The starting design is an 81-residue helical minibinder directed at a SWIM-type domain-containing protein from Bacteroides, or possibly a single domain of that protein.

Target sequence: MNTEFDYSLVPDNYVHCFNADCRHGENCLHRLVALHAPKEAVVLRCINPVAYPRKTDTCPHFRPTTKIRLAWGISALCNEVPYGIATRLLSKIRQSFSKPTYYRILHQERPLYVEEQKMIADLFARSGAEGQPIYDRYTEDYDWTD

Starting design: GREELEEALEEIYERLERGDEEVEENRDEIRDLLVEYIAEVEKNEGTAPFRRIEMVHYIIDRLGIDEEELEEMVEEEKKRQ

Modelled complex:
């Protein structure tokens, strides 16, 4: 991987972890953002040092640095699906989101996360549609959900 | 045919987007057009681009057409076609 960490992409108020003794630190996103915090980030939200888990404990705050595949846009989703199946699939997809969220997904202002992609794939399988869902584009990003 | 139905539904879609209240007065006639169109596409096992599927849904939603009732009417229309 020849990618540098871009701190400008860290969400506002994302939690930082400064626990240098964490044995999972090299794979924890909270640790990674802390390592790259610039001097200009004068005030940070962080894990309270007195609450650090013991080295033998699992950390309840752990977030992996493994990037996830985000899917953007559903305009191609049902292009190869018979009309009757497609209308029912899209109806179920609309029902799975609030109306504002659905339109943000439609306009590629909000991605579909891995679990949402799995939910849609399951809808495809149950409907009898052949193949897998095809989204308009994909990105590979850190999972910033908390 | 299918093409004429698509052109009619696209005109209805555009009028609804503009806020044309007269379109709402023709709800039952538009529902019948939707029934004919959907039945033809489904009976022929056709596909349609996403834009067309969303257009149909938009019309259904804007006019408050009962989707269960529409589905029943489509199944009956398929038998006639």
């Amino acid at each position: 991987m020849n990618t540098e960490f871009d701190y400008s992409l860290v969400p506002d108020n994302y939690v930082h972890c400064f626990n240098a003794d964490c044995r999972h630190g090299e794979n924890c996103l909270h640790r990674l953002v802390a390592l790259h915090a610039p001097k200009e980030a004068v005030v940070l939200r962080c894990i309270n040092p007195v609450a650090y888990p013991r080295k033998t404990d699992t950390c309840p705050h752990f977030r992996p640095t493994t990037k996830i595949r985000l899917a953007w846009g559903i305009s191609a989703l049902c292009n190869e699906v018979p009309y009757g199946i497609a209308t029912r699939l899209l109806s179920k997809i609309r029902q799975s989101f609030s109306k504002p969220t659905y339109y943000r997904i439609l306009h590629q202002e909000r991605p579909l996360y891995v679990e949402e992609q799995k939910m849609i794939a399951d809808l495809f399988a149950r409907s009898g549609a052949e193949g897998q869902p095809i989204y308009d584009r994909y990105t590979e990003d850190y999972d910033w959900t908390d | 045919g299918r093409e004429e139905l698509e052109e009619a539904l696209e005109e209805i879609y555009e009028r609804l987007e503009r806020g044309d209240e007269e379109v709402e007065e023709n709800r039952d006639e538009i529902r019948d057009l939707l029934v004919e169109y959907i039945a033809e596409v489904e009976k022929n096992e056709g596909t349609a681009p996403f834009r067309r599927i969303e257009m149909v849904h938009y019309i259904i939603d804007r006019l408050g057409i009962d989707e269960e009732e529409l589905e029943e009417m489509v199944e009956e229309e398929k038998k006639r076609q």

The binder meets the target through helix 2, helix 3 and the loop between them. Binder I38, V41 and A48 gather around target Y83, G46 forms a backbone hydrogen bond with it, and E42 rests against target G84. On helix 3, F50 touches target I74, S75, L90 and L106, while I53 lies against Y83, T87 and L90. Further along, binder E54 and H57 engage target R94, and D61 pairs with target K99.

All structures and outcomes described here are computed from models of the interface, not measured. Each step mutates the best binder so far, the incumbent, and is compared with it.

## Step 1: P49Q and I53S

Loop residue P49 only grazes target N79, whereas I53 sits against target Y83, T87 and L90. The double mutant comes out behind in the prediction and cannot be placed reliably on the target. Serine probably leaves a largely nonpolar patch uncovered, although losing the rigid proline may also contribute.

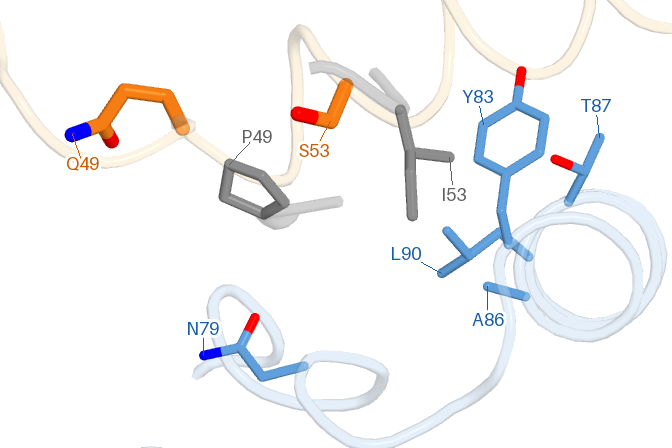
I53S and P49Q near target N79, Y83, T87 and L90, with old side chains in gray, new ones in orange and target residues in blue. Here and below, any dashes link polar atoms that lie close in one sampled model; the text follows the consensus of the predictions, so the two can differ.

## Step 2: E67P

E67, in helix 4, has only marginal contact with target S91. The mutation is predicted to be deleterious, and no dependable binding mode emerges. So faint a contact hardly explains this; more likely, proline disturbs the helix because it lacks a backbone hydrogen-bond donor.

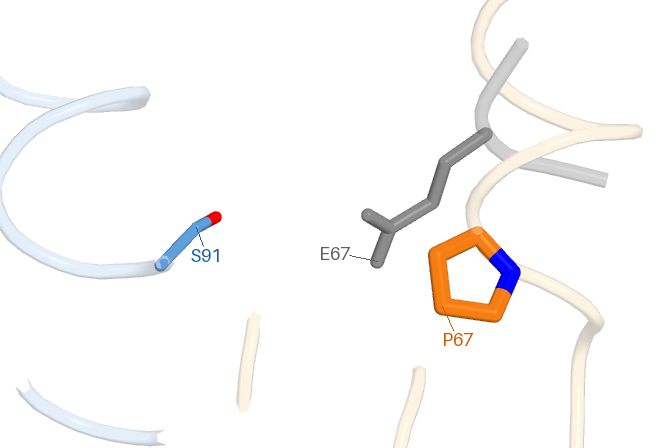
E67P beside target S91.

## Step 3: Y37L and E42D

Both positions are in helix 2, where Y37 brushes target Y83 and E42 rests on target G84. The variant scores below the incumbent, and its placement is uncertain. Both replacements are shorter and may fail to reach the target, but their effects cannot be separated.

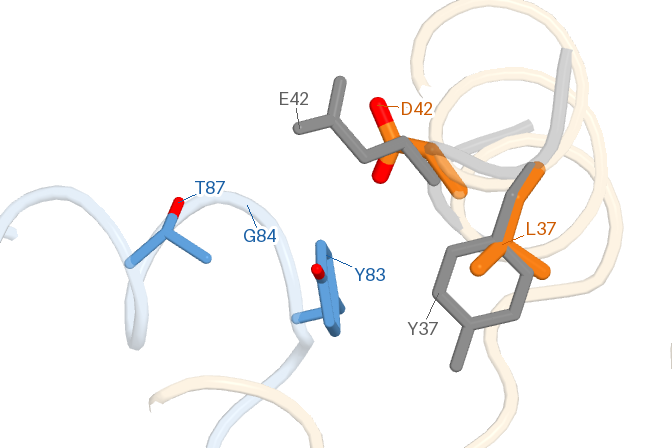
E42D and Y37L, laid onto the earlier design's pose, with target Y83, G84 and T87.

## Step 4: E54K and E67K

E54, in helix 3, forms a salt bridge with target R94 and a hydrogen bond with target Y102, while E67 lies at the fringe near target S91. Predicted binding is reduced, and the model finds no convincing pose. Lysine at 54 would bring a positive charge close to R94, a plausible source of repulsion, though the second charge reversal could share the blame.

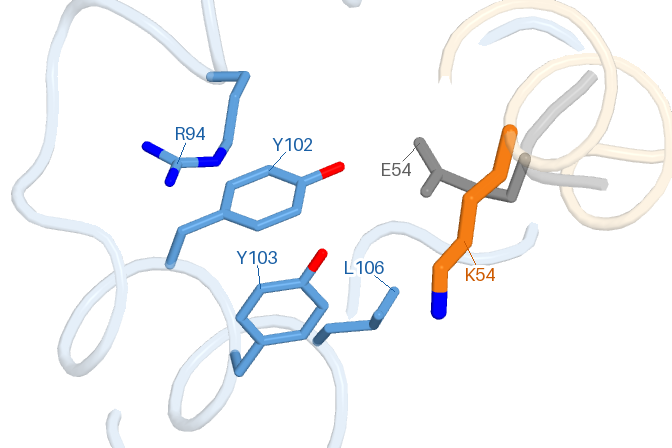
E54K among target R94, Y102, Y103 and L106.

## Step 5: V41M and M55Q

V41, in helix 2, contacts target Y83; M55, in helix 3, has no lasting contact with the target. The pair is computed to be favorable and becomes the incumbent. M41 keeps the Y83 contact and binder Y37 now settles against that ring too, while Q55 stays clear of the target. A longer, flexible side chain may enclose Y83 better, but neither mutation is tested alone.

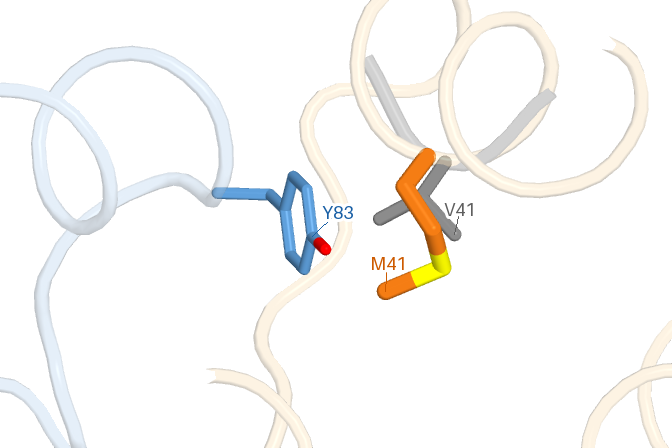
V41M next to target Y83.

## Step 6: G46Y and D61E

G46, in the loop, is hydrogen-bonded to target Y83 backbone to backbone. D61, in helix 3, only grazes target K99 in the current incumbent. This variant comes out ahead in the prediction, and both mutations are carried forward. Y46 retains the backbone bond and E61 remains at the edge of K99, so the contacts do not explain the gain.

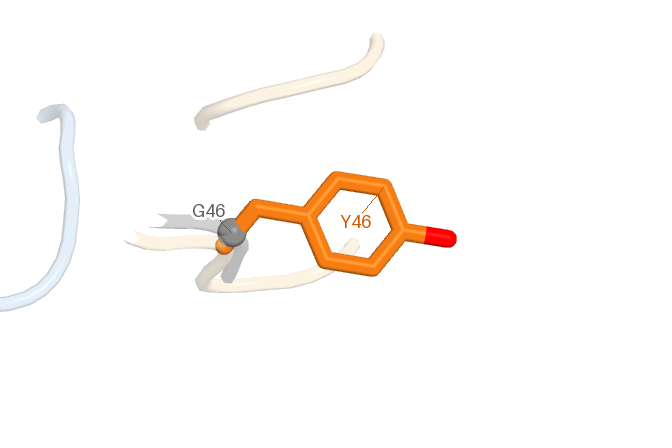
G46Y, with no target residue close enough to be drawn.

## Step 7: I53V

I53 reaches from helix 3 to target Y83, T87 and L90. With valine there, the design scores below the incumbent. V53 touches the same residues, and binder T47 and F50 even gain contacts with target V81 and N79, respectively. Being one carbon smaller, valine presumably fills the space less snugly.

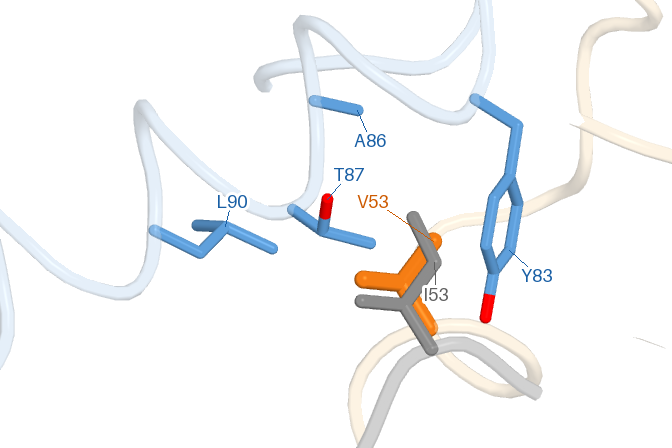
I53V against target Y83, A86, T87 and L90.

## Step 8: M41I and E54Q

M41 lies against target Y83, and E54 bonds to target R94 and Y102. The combination is predicted to be strongly deleterious, leaving no trustworthy pose. Branched isoleucine may fit beside Y83 less well than methionine, and glutamine gives up the salt bridge while adding no nonpolar surface. Either could be responsible.

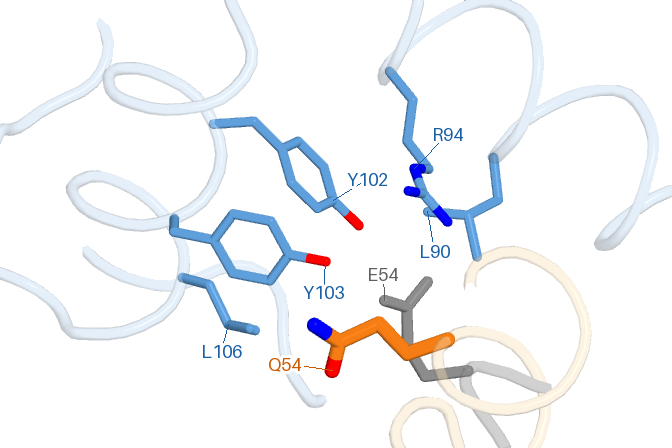
E54Q with target L90, R94, Y102, Y103 and L106.

## Step 9: E45N

Loop residue E45 makes glancing contact with target P82. Predicted binding is essentially unchanged, and the incumbent stays. N45 is just as peripheral, which suggests that neither the charge nor the length of glutamate matters much here.

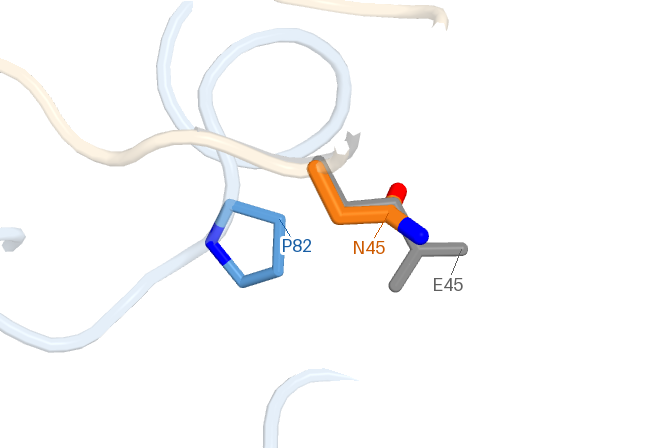
E45N beside target P82.

## Step 10: M41I and E45P

These mutations replace the methionine against target Y83 and the glutamate that skims target P82. The variant falls far behind in the prediction and has no well-defined position on the target. M41I has now appeared in two large losses, which casts suspicion on it without isolating it. Proline could also distort the loop just before the backbone bond from binder Y46 to Y83.

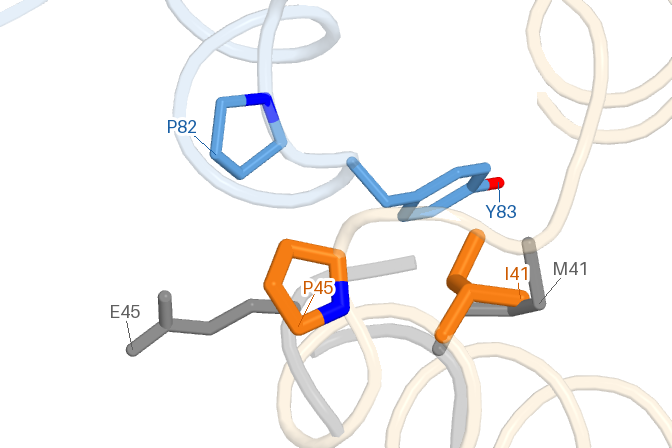
E45P and M41I, laid onto the earlier design's pose, with target P82 and Y83.

## Step 11: I38F and E54Q

I38, in helix 2, is one of the side chains around target Y83, while E54 pairs with target R94 and bonds to Y102. The result is computed to be highly unfavorable, with no reliable docking. Phenylalanine may crowd the cluster around Y83. However, E54Q is shared with the large loss in step 8, so the cause remains open.

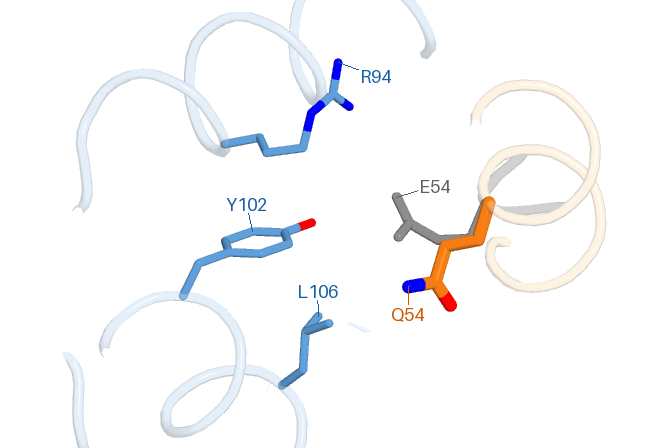
E54Q near target R94, Y102 and L106.

## Step 12: Y37F and H57F

Y37 contacts target Y83, and H57, in helix 3, both lies against target R94 and hydrogen-bonds to it. The pair is predicted to be neutral and is not retained. F37 keeps its Y83 contact. F57 loses the hydrogen bond but spreads over target T87, L90, S91 and R94, while binder E61 gains a salt bridge with R94. These gains may roughly offset the lost bond.

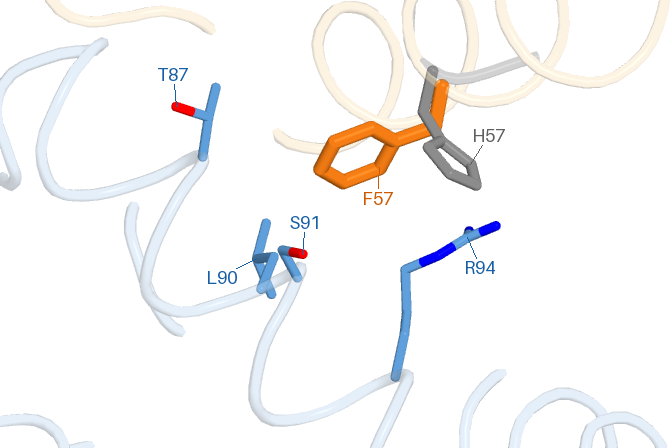
H57F against target T87, L90, S91 and R94.

## Step 13: A48F and E54I

A48 is a small loop residue touching target Y83, and E54 holds its polar links to target R94 and Y102. The double mutant scores below the incumbent.

The binder shifts on the target. F48 contacts target Y83 and A86 and makes backbone hydrogen bonds with E80 and V81, while I54 turns to target I74, L90 and L106. Binder Y37 and M41 lose Y83, and E42 moves from G84 to Y83. The bulky ring at 48 may be displacing helix 2, at a cost that the new contacts do not repay.

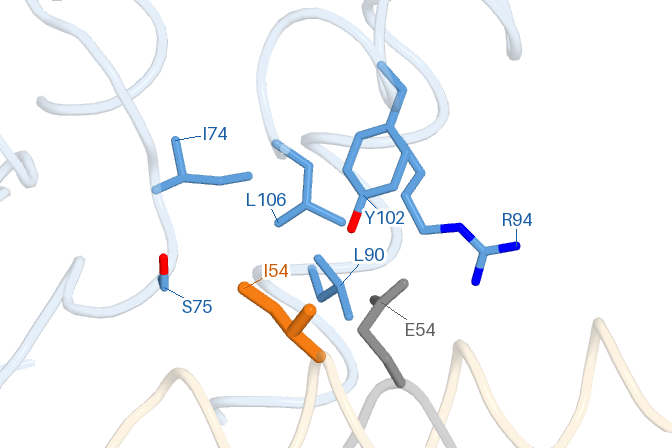
E54I among target I74, S75, L90, R94, Y102 and L106.

## Step 14: F50N and E54Y

F50, in helix 3, touches target I74, S75, L90 and L106, one turn from E54 and its partners, target R94 and Y102. Together the mutations are computed to be unfavorable. N50 lies along the target loop and hydrogen-bonds to the backbone of I74, C78 and N79. Y54 also bonds to the I74 backbone and contacts L90 and L106. Burying polar groups costs them their bonds to water, which may explain why the added hydrogen bonds bring no advantage.

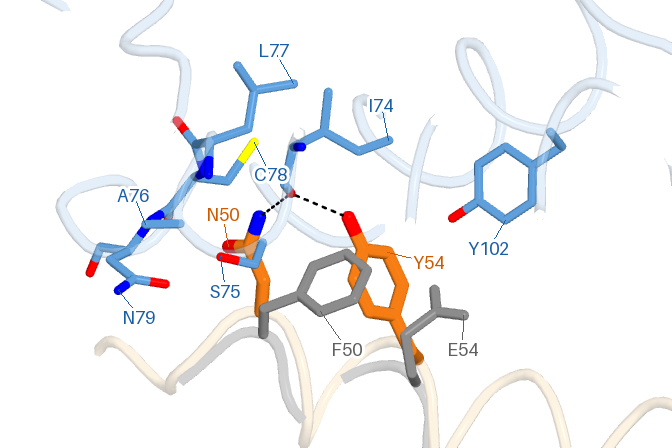
F50N and E54Y with target residues I74 to N79 and Y102.

## Step 15: I53A

The isoleucine against target Y83, T87 and L90 is cut back to a methyl group. Predicted binding is sharply reduced. A53 scarcely reaches those residues, binder I38 and A48 lose Y83, and E42 loses G84, although T47 gains target V81. With valine behind and alanine far behind, the inference is that bulk at 53 both fills this patch and supports the neighboring contacts.

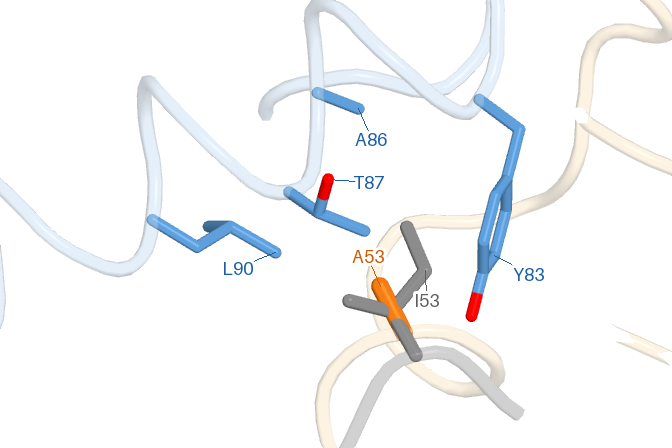
I53A facing target Y83, A86, T87 and L90.

## Step 16: E45Q and F50Y

E45 sits at the margin of target P82, and F50 contacts target I74, S75, L90 and L106. The variant scores about level with the incumbent, which is kept. Q45 remains marginal. Y50 preserves the contacts with S75, L90 and L106, gives up I74 and gains a hydrogen bond to target Y102, apparently an even exchange.

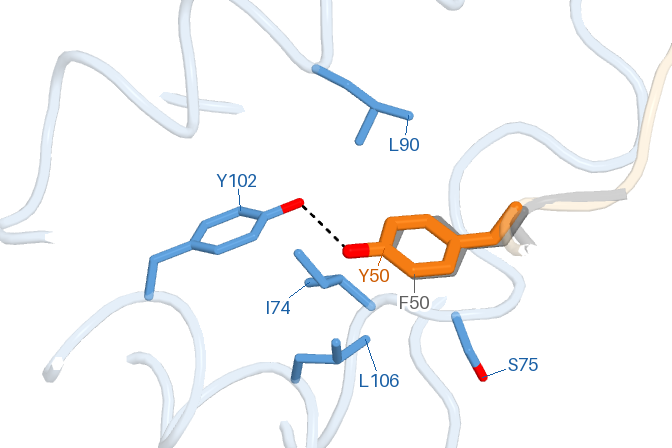
F50Y with target I74, S75, L90, Y102 and L106.

## Step 17: F50S

Serine replaces the ring that lies against target I74, S75, L90 and L106. The mutation is predicted to be neutral and is not carried forward. S50 hydrogen-bonds to the backbone of I74 and S75, binder T47 gains a bond to the backbone of target N79, and I53 reaches target A86. The exposed backbone of this target loop seems to offer a polar alternative to aromatic packing, so losing the ring alone is unlikely to explain step 14.

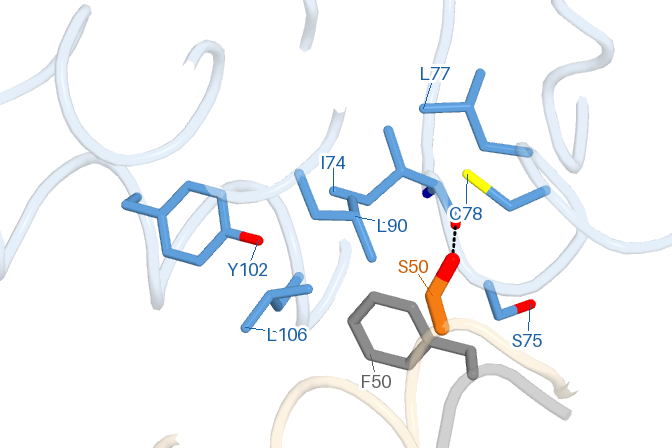
F50S with target I74, S75, L77, C78, L90, Y102 and L106.

## Step 18: E61L

E61 is only loosely in touch with target K99. Leucine leaves predicted binding about the same, so glutamate stays. L61 makes no consistent target contact, suggesting that the charge at 61 contributes little in this incumbent.

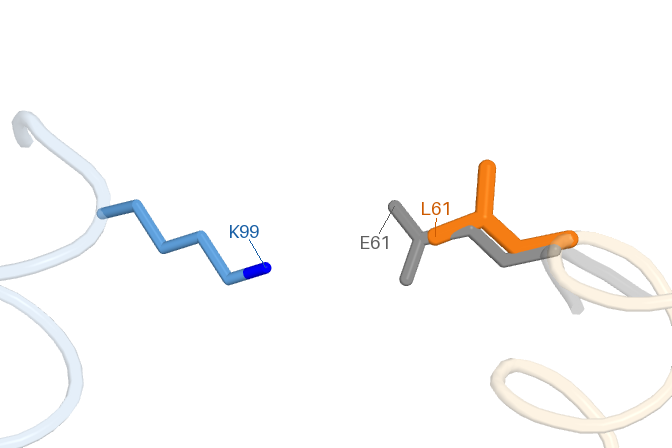
E61L near target K99.

## Step 19: E54I

This mutation replaces the glutamate that forms a salt bridge with target R94 and a hydrogen bond with target Y102. It is predicted to be beneficial, and the variant becomes the incumbent.

I54 contacts target I74, L90 and L106. Binder F50 moves from S75 and L106 to A76 and L77, T47 gains V81, and I53 loses T87. Position 54 borders a hydrophobic patch, and covering it with a compact aliphatic side chain appears to be worth more than the salt bridge. Lysine, glutamine and tyrosine, each tested only in a pair, all bring polar groups that may suit the patch less well. The result also points to A48F as the liability in step 13.

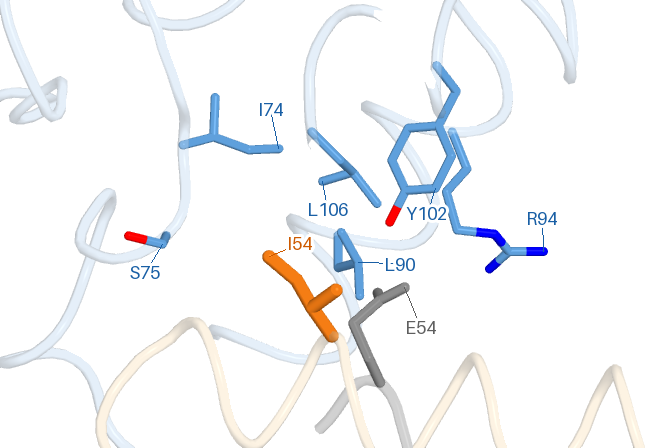
E54I with target I74, S75, L90, R94, Y102 and L106.

## The resulting design

The best design overall comes from step 19 and carries V41M, G46Y, E54I, M55Q and D61E. It scores far above the starting design, and its interface is predicted with confidence.

Final design: GREELEEALEEIYERLERGDEEVEENRDEIRDLLVEYIAEMEKNEYTAPFRRIIQVHYIIERLGIDEEELEEMVEEEKKRQ

In the final model, binder Y37, I38, M41, A48 and I53 surround target Y83, and Y46 keeps its backbone bond to that residue. Binder T47, F50 and R51 follow the target loop between I74 and V81, while F50, I53 and I54 converge on target L90. At the far end, binder H57 bonds to target R94, Y58 lies against target Y103, and E61 links to target K99 and Y103.

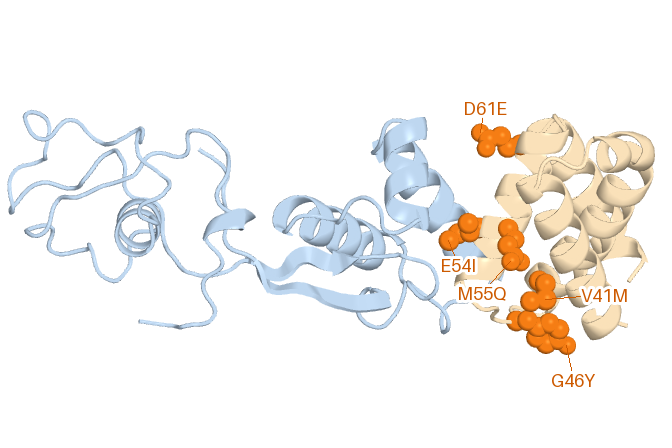
The whole final complex, with the target in pale blue, the binder in pale orange and side chains that differ from the start as orange spheres.

## What the target wants from a binder

The predictions favor nonpolar coverage of two adjoining areas: the ring of target Y83, and the patch formed by target I74, L90 and L106. The clearest evidence supports isoleucine at binder positions 53 and 54. Smaller side chains at 53 reduce predicted binding, and at 54 hydrophobic contact is preferred to a salt bridge with R94. Around Y83, the favored arrangement has an aromatic residue at 37, isoleucine at 38, methionine at 41, a small residue at 48 and a backbone hydrogen bond from 46, though these preferences rest on paired mutations.

Other positions are more permissive. Position 50 accepts an aromatic ring or a serine that bonds to the target backbone, 57 accepts phenylalanine when tested with Y37F, 45 takes a polar amide, and 61 need not be charged.

The predictions argue against shrinking I53 and against proline at 67 in helix 4. With less certainty, they also disfavor bulky rings at 38 or 48, isoleucine at 41, proline at 45, and lysine, glutamine or tyrosine at 54. Extra hydrogen bonds do not by themselves improve predicted binding; keeping Y83 enclosed while covering the neighboring hydrophobic patch appears to matter more.